# Reading an antibody interface on a mycobacterial DUF732 protein

The target was a DUF732 domain-containing protein from Mycobacterium sp. GA-2829, possibly just one domain of it. The site was a surface of strands and loops that mixed hydrophobic and acidic side chains.

Target sequence: MHALMGGAAQTPPAAPASALCGTVRLPATDAMHPMYVVAGDVGCDEAGSVVNRYLMDPGLERAGNTQAAEFLGWLCVSPTAVSAEVSGYAISCSRDDDEIQVK

The binder was an antibody Fv, with a heavy chain (HC) and a light chain (LC).

Starting design: VH: QVQLQQSDAELVKPGASVKISCKASGYFETPLIMHWVKQKPEQGLEWIGYIIIDYGITKYNEKFKGKATLTADKSSSTAYMQLNSLTSEDSAVYFCKMNSSAYWGQGTTLTVSS VL: DIVMTQSQKFMSTSLGNRVSVTCKASQNVGNQLAWFQQKPGQSPKTLIYSATNRASGVPDRFTGSGSGTDFTLTINNVQSEDLAEYFCQQSLSFHLTFGGGTKLEIK

Co-folded model of the target and the binder:
């Protein structure tokens, strides 16, 4: 409808706005990947700190092939390289309604 | 908007098993983290566990290990909870809820009666 | 486990009044605290997340405050439809824990 508008009962939910928060070097690819806040109101500095802690803190307990780790209310996962091509992200970190993705 | 639709109420005998479903519909771009919660009539809410539907990763409240088994079907965005060896203590309303956002399922009432 | 305590099991008030429901965590949970409203026979409805943020569609007469261990849900200008039970929940741990609930009665 107006490209971004439609009837209330018949329109899909609006996509969450995404904000680019710079890039992160990922060990698995040894390449820079863009980091986004895809939901919530997390600032870019906090988003960077969350992802950096997930990547660099050796004290985190990491589970499974996706390296799932919980810290400070966040749950972060890393899909495999094949799964990342399908999902569209290399890392996802969630806390309540906040969501950070490294793509 | 996101909606969580749970399966219908169950009336079962002690010793049986039951499998409750929770289907998520709507738009979501993140991994779907689904919690399961138990509510007894005169008691509060009790966390059972979660499953990350996209990857099948689970975590359980120790109290419910062996009682509950969480599974998922990623293609249908459906989480399942199986409860085994049912007793009257398992009679409750069971909710699924998403980790993100404010979405709760409508609840599934389980009655275990001899 | 992080224990969430709502010391008032019942509260009674009149239409138009202000009421405060309190919740105490057994350890510091930062702002990882949500408030839910549950009416008889219904599923919980999120009112507040991250201690102070109203969920979409929640009237601004509902406010959350506090951080760390002591949290308050304040309902200003209480309406008849606010007759419900109110629960707090922490999410600092993904092992979610809930307060025991506070039932609000309206005279």
């Amino acid at each position: 409808m107006h490209a971004l508008m439609g009837g209330a009962a018949q329109t899909p939910p609006a996509a969450p706005a995404s904000a680019l928060c710079g890039t992160v070097r990922l060990p698995a690819t040894d390449a820079m990947h863009p980091m986004y806040v895809v939901a919530g109101d997390v600032g870019c500095d906090e988003a960077g700190s969350v992802v950096n802690r997930y990547l660099m803190d050796p004290g985190l307990e990491r589970a499974g092939n996706t390296q799932a780790a919980e810290f400070l209310g966040w749950l972060c996962v890393s899909p495999t390289a094949v799964s990342a091509e399908v999902s569209g992200y290399a890392i996802s970190c969630s806390r309540d309604d906040d969501e950070i993705q490294v793509k | 908007q996101v909606q969580l639709q749970q399966s219908d109420a169950e009336l079962v005998k002690p010793g049986a098993s039951v499998k409750i479903s929770c289907k998520a519909s709507g738009y979501f771009e993140t991994p779907l983290i689904m919690h399961w919660v138990k509510q007894k009539p005169e008691q509060g809410l009790e966390w059972i566990g979660y499953i990350i539907i996209d990857y099948g990763i689970t975590k359980y409240n120790e109290k419910f290990k062996g009682k509950a088994t969480l599974t998922a079907d990623k293609s249908s965005s459906t989480a399942y909870m199986q409860l085994n060896s049912l007793t009257s203590e398992d009679s409750a309303v069971y909710f699924c809820k998403m980790n993100s956002s404010a979405y709760w399922g409508q609840g599934t009432t389980l009655t275990v009666s001899s | 486990d992080i224990v969430m305590t709502q010391s008032q099991k019942f509260m009674s008030t009149s239409l138009g009044n202000r009421v405060s429901v309190t919740c105490k965590a057994s350890q510091n949970v930062g702002n990882q605290l949500a408030w839910f409203q549950q009416k008889p026979g219904q599923s919980p409805k999120t009112l507040i997340y991250s201690a102070t943020n109203r969920a979409s569609g929640v009237p601004d007469r509902f406010t959350g405050s506090g951080s760390g261990t002591d949290f308050t849900l304040t309902i200003n200008n209480v309406q008849s439809e606010d007759l419900a039970e109110y629960f707090c929940q922490q999410s600092l741990s993904f092992h979610l824990t809930f307060g025991g609930g506070t039932k609000l009665e309206i005279k």

Numbering runs sequentially along each chain, and residues without an HC or LC label belong to the target. All structures and effects described here came from a structure prediction model and may not reflect real binding.

## HC CDR2 and LC CDR3

Step 1 changed HC isoleucine 57 to valine, and the thing to know is that it strengthened the predicted interaction. Isoleucine had rested against Thr66 and Ala68, whereas the shorter valine only grazed them. Elsewhere, HC Lys59 gained packing against Glu70. That may have helped, though the contacts did not clearly explain the gain. The edit was carried forward.

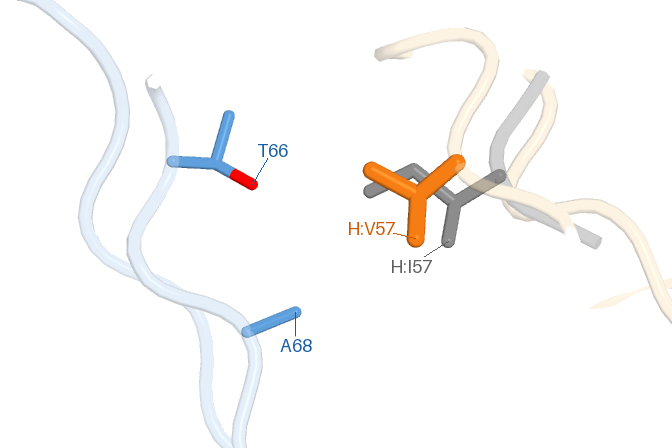
HC isoleucine 57 to valine beside Thr66 and Ala68, with the old side chain gray, the new one orange and target residues blue. Dashes in these pictures mark polar contacts in a single prediction; only those that persist from model to model count as bonds in the text.

Step 2 changed LC serine 91 to alanine. My read was a large loss in predicted affinity. Serine had hydrogen-bonded to Asp96, and with alanine the model could not place the binder reliably. Alanine lacks the hydroxyl, which suggested that this small polar contact mattered.

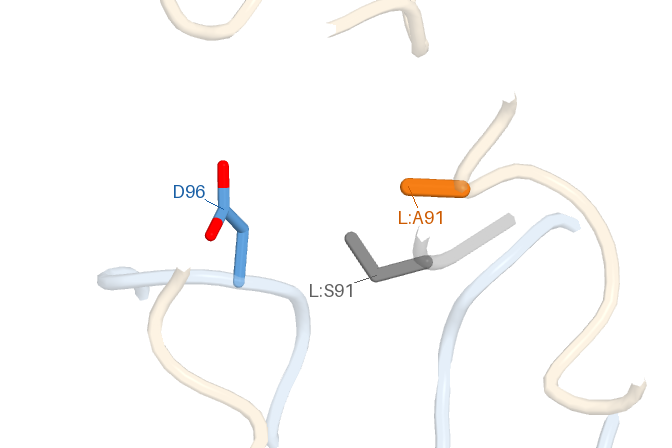
LC serine 91 to alanine, with Asp96.

For step 3, HC tyrosine 55 to glutamine, the short version was much worse predicted binding. Tyrosine had lain against Thr66 and Pro79 and hydrogen-bonded to Tyr89. The variant had no dependable pose. Glutamine can form hydrogen bonds, but probably could not replace the ring's broad packing surface.

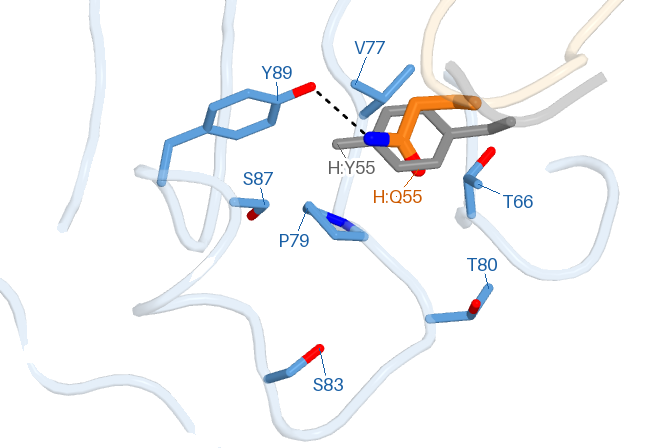
HC tyrosine 55 to glutamine, with Thr66, Val77, Pro79 and Tyr89.

With HC tyrosine 50 to proline in place at step 4, the binder was predicted to fall far below the best design so far. Tyrosine had hydrogen-bonded to Glu70 while covering Leu75, and no convincing complex formed without it. Proline lacks both its reach and its hydroxyl, and may also have distorted the backbone.

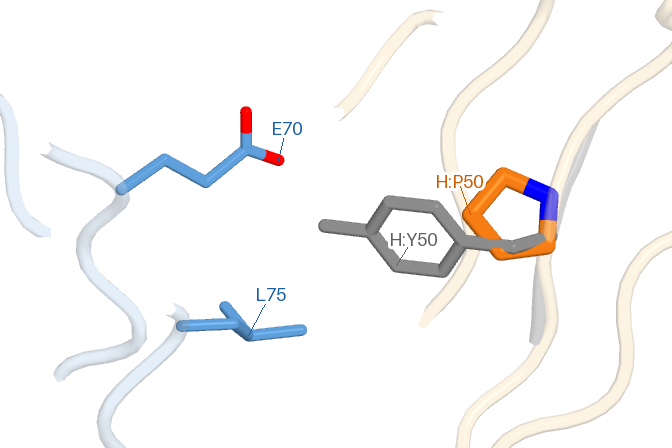
HC tyrosine 50 to proline, overlaid on the earlier pose near Glu70 and Leu75.

## HC CDR1 and neighboring CDR2

Step 5, HC threonine 30 to isoleucine, was predicted to impair binding severely. Threonine had nestled against Glu99, while the variant's placement was uncertain. A larger, wholly nonpolar side chain may have been a poor neighbor for that carboxylate.

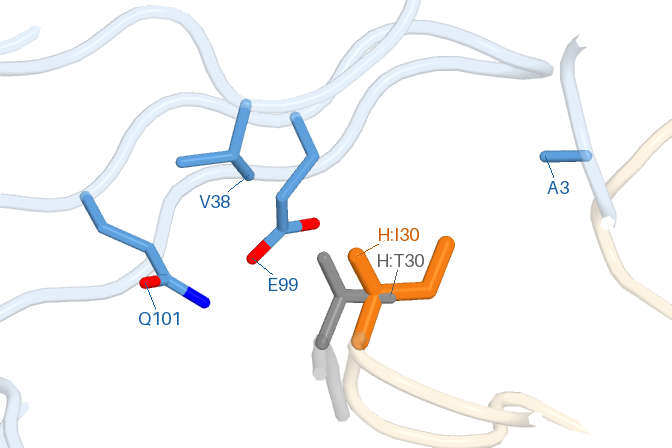
HC threonine 30 to isoleucine, with Glu99 and Gln101.

After step 6, HC tyrosine 50 to leucine, expected affinity was sharply reduced. The model again found no trustworthy pose. Leucine could in principle pack against Leu75, but could not hydrogen-bond to Glu70. Together with the proline result, this suggested that the position needed tyrosine's shape, its hydroxyl or both.

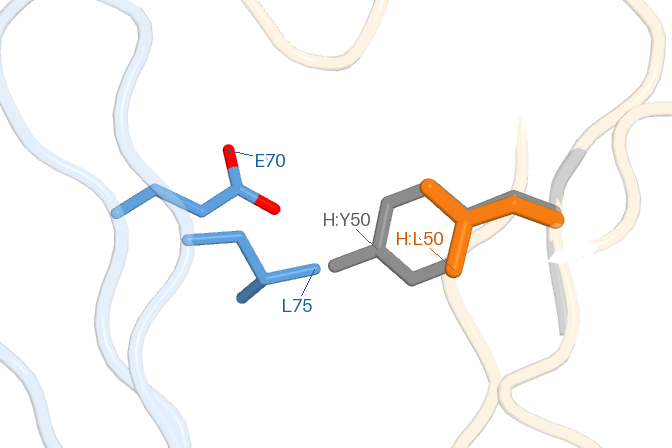
HC tyrosine 50 to leucine, overlaid on the earlier pose near Glu70 and Leu75.

The main point about step 7, HC glutamate 29 to tyrosine, was that it greatly weakened the modelled interaction. Glutamate had only brushed Tyr89 and Gln101, yet the variant could not be docked with confidence. Such light contacts did not explain the loss.

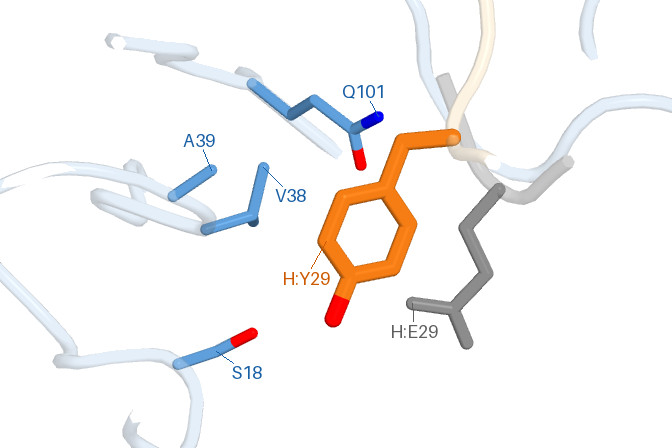
HC glutamate 29 to tyrosine, overlaid on the earlier pose near Val38, Ala39 and Gln101.

## Facing Asp96 and Glu70

I read step 8, LC serine 91 to asparagine, as a loss in computed affinity. Serine's hydrogen bond to Asp96 gave way to glancing contacts with Gly73 and Asp96. The binder shifted, and LC Gln32 lost its own bond to Asp96, although the HC Ser101 backbone gained one. With alanine also disfavored, serine seemed to offer the best combination of size and polarity.

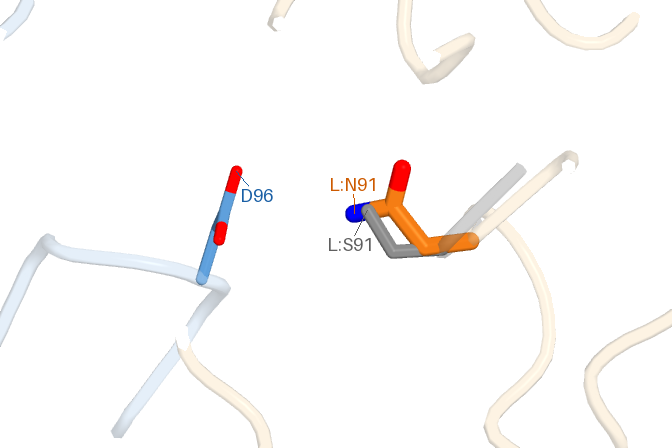
LC serine 91 to asparagine, with Asp96.

Step 9 changed HC lysine 59 to glycine: in short, binding was predicted to be far weaker. Lysine had packed against Glu70 and formed a salt bridge with it. Glycine could supply neither contact, and the model settled on no reliable arrangement.

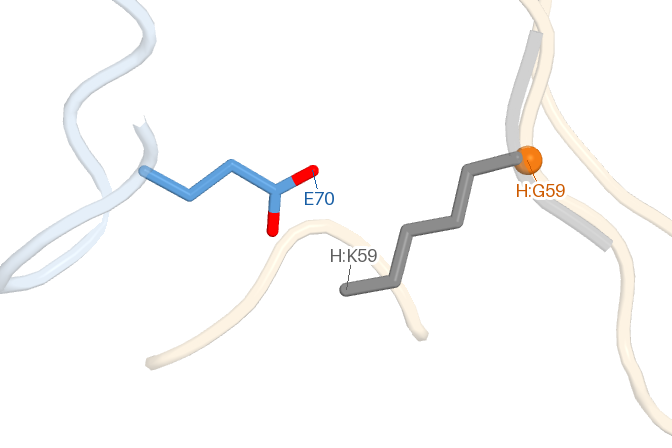
HC lysine 59 to glycine, with Glu70.

With HC lysine 59 to threonine at step 10, the binder was expected to trail the best design so far by a wide margin. Its pose was again unresolved. Threonine is polar but short and uncharged, so both substitutions pointed to a need for lysine's reach and positive charge opposite Glu70.

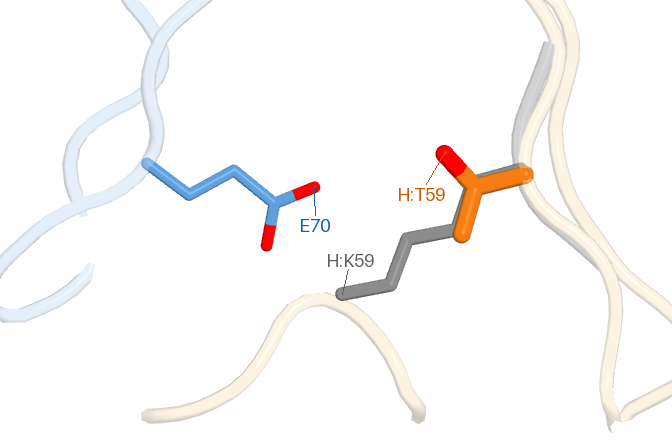
HC lysine 59 to threonine, with Glu70.

Step 11, HC asparagine 99 to threonine in CDR3, appeared to impair predicted binding. Asparagine had skimmed Arg95 and Asp96, while threonine made no consistent target contact. As the binder moved, HC Pro31 traded Tyr89 and Ser92 for Val77, and HC Tyr50 left Leu75. New packing and a hydrogen bond between LC Tyr49 and Asp97 apparently did not compensate.

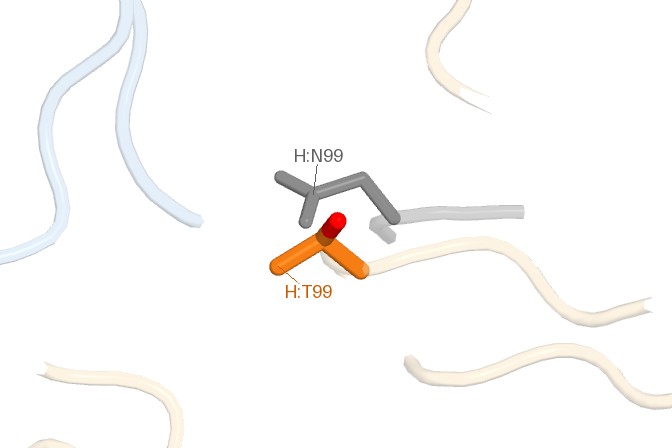
HC asparagine 99 to threonine, with the earlier binder overlaid on the variant's pose and no target residue near enough to draw.

Computed affinity after step 12, HC asparagine 99 to glycine, was much reduced. No credible pose emerged. Since asparagine made so little contact and both replacements hurt, it may have been supporting the shape of its loop.

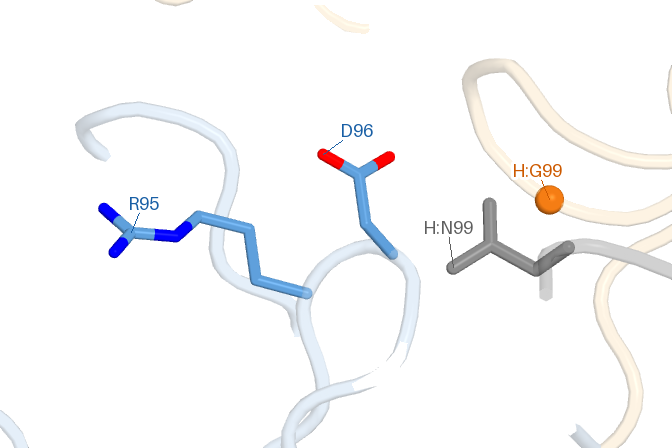
HC asparagine 99 to glycine, with Arg95 and Asp96.

## The Leu72 to Pro79 stretch and the Asp97 loop

The thing to know about step 13, LC phenylalanine 94 to aspartate, is that it drastically weakened the predicted interaction. The ring had spread across Glu70, Gly73, Trp74 and Leu75, and the variant could not be positioned reliably. Aspartate removed that hydrophobic cover and probably brought an unwelcome negative charge near Glu70.

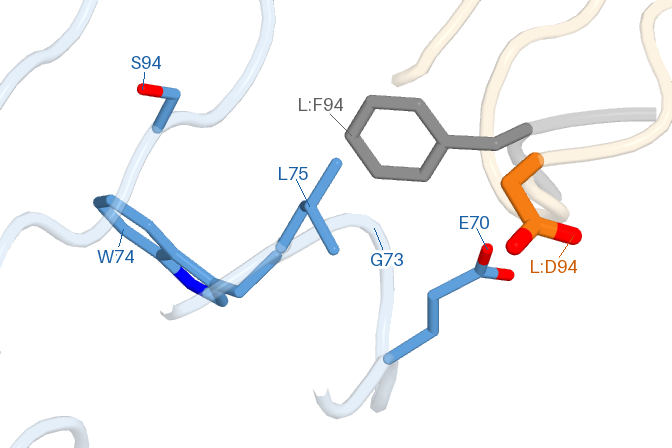
LC phenylalanine 94 to aspartate, overlaid on the earlier pose near Glu70, Gly73, Trp74 and Leu75.

My read on step 14, LC leucine 92 to alanine, was a drop in predicted affinity. Alanine kept leucine's contact with Leu72 and its backbone hydrogen bond to Gly73, and added a backbone bond to Leu72. But the binder shifted, separating HC Pro31 from Tyr89 and Ser92 and breaking the HC Tyr50 bond to Glu70. Those losses seemed to outweigh new LC contacts with Gly73, Asp96 and Asp97. Leucine's bulk may have helped seat the whole Fv.

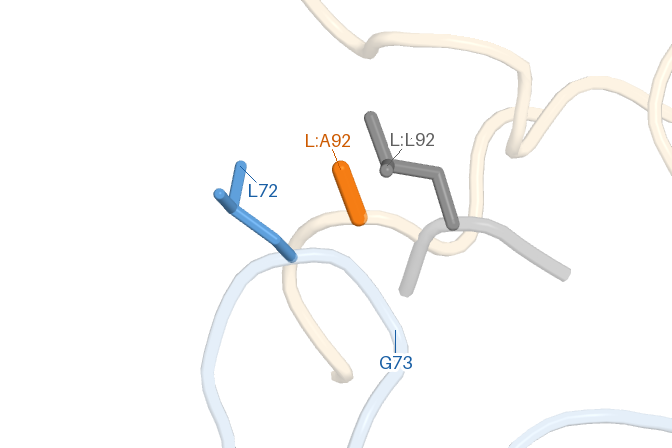
LC leucine 92 to alanine, with Leu72 and Gly73.

The short version for step 15, HC tyrosine 55 to leucine, was that binding was expected to be worse. Leucine packed against Val77 and Pro79 but gave up Thr66 and the hydrogen bond to Tyr89. HC Val57 picked up Thr66, and HC Tyr27 reached Ala15. The loss was milder than with glutamine, suggesting that hydrophobic packing supplied part of tyrosine's value.

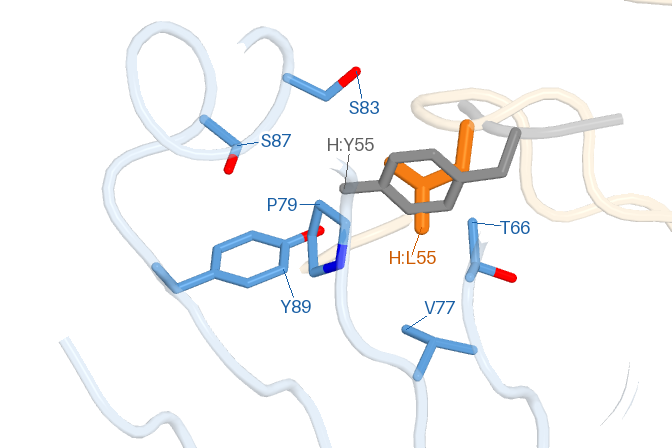
HC tyrosine 55 to leucine, with Thr66, Val77, Pro79 and Tyr89.

With HC serine 100 to lysine in place at step 16, the binder was predicted to far outbind the best design so far. Serine had only grazed Asp96 and Asp97, whereas lysine packed against Asp97 and the pose shifted. A long, positive side chain plausibly suited this acidic loop, although no salt bridge was seen for it. The edit was kept.

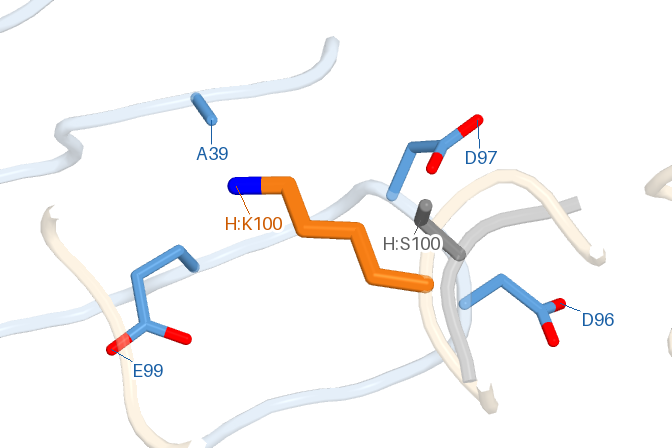
HC serine 100 to lysine, with Asp96, Asp97 and Glu99.

## What this target wants from a binder

The best design overall combined HC isoleucine 57 to valine with HC serine 100 to lysine. Its interface was confidently modelled, and its predicted binding was far better than that of the starting design.

Final design: VH: QVQLQQSDAELVKPGASVKISCKASGYFETPLIMHWVKQKPEQGLEWIGYIIIDYGVTKYNEKFKGKATLTADKSSSTAYMQLNSLTSEDSAVYFCKMNKSAYWGQGTTLTVSS VL: DIVMTQSQKFMSTSLGNRVSVTCKASQNVGNQLAWFQQKPGQSPKTLIYSATNRASGVPDRFTGSGSGTDFTLTINNVQSEDLAEYFCQQSLSFHLTFGGGTKLEIK

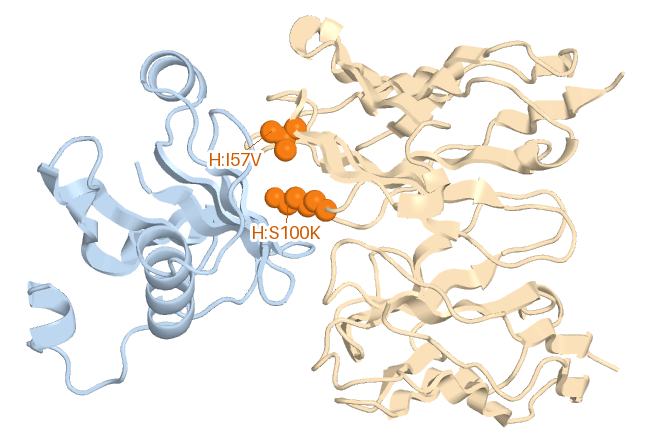
The final complex, with the target pale blue, the binder pale orange and the changed side chains as orange spheres.

The predictions favored aromatic cover along the strand carrying Leu75: LC Phe94 over Trp74 and Leu75, HC Tyr50 bridging Leu75 and Glu70, and HC Tyr55 lying on Val77 and Pro79 while bonding to Tyr89. They also preferred the bulk of LC Leu92 beside Leu72, and the smaller valine at HC 57.

At the acidic residues, they favored long, positive side chains or well-fitted hydroxyls: HC Lys59 at Glu70, HC Lys100 at Asp97, LC Ser91 at Asp96 and HC Thr30 at Glu99.

They argued against replacing the aromatics with smaller side chains, putting negative charge at LC 94, removing the charge at HC 59, or enlarging HC 30 or LC 91. They also favored keeping HC Glu29 and HC Asn99, where light contact with the target did not mean freedom to change.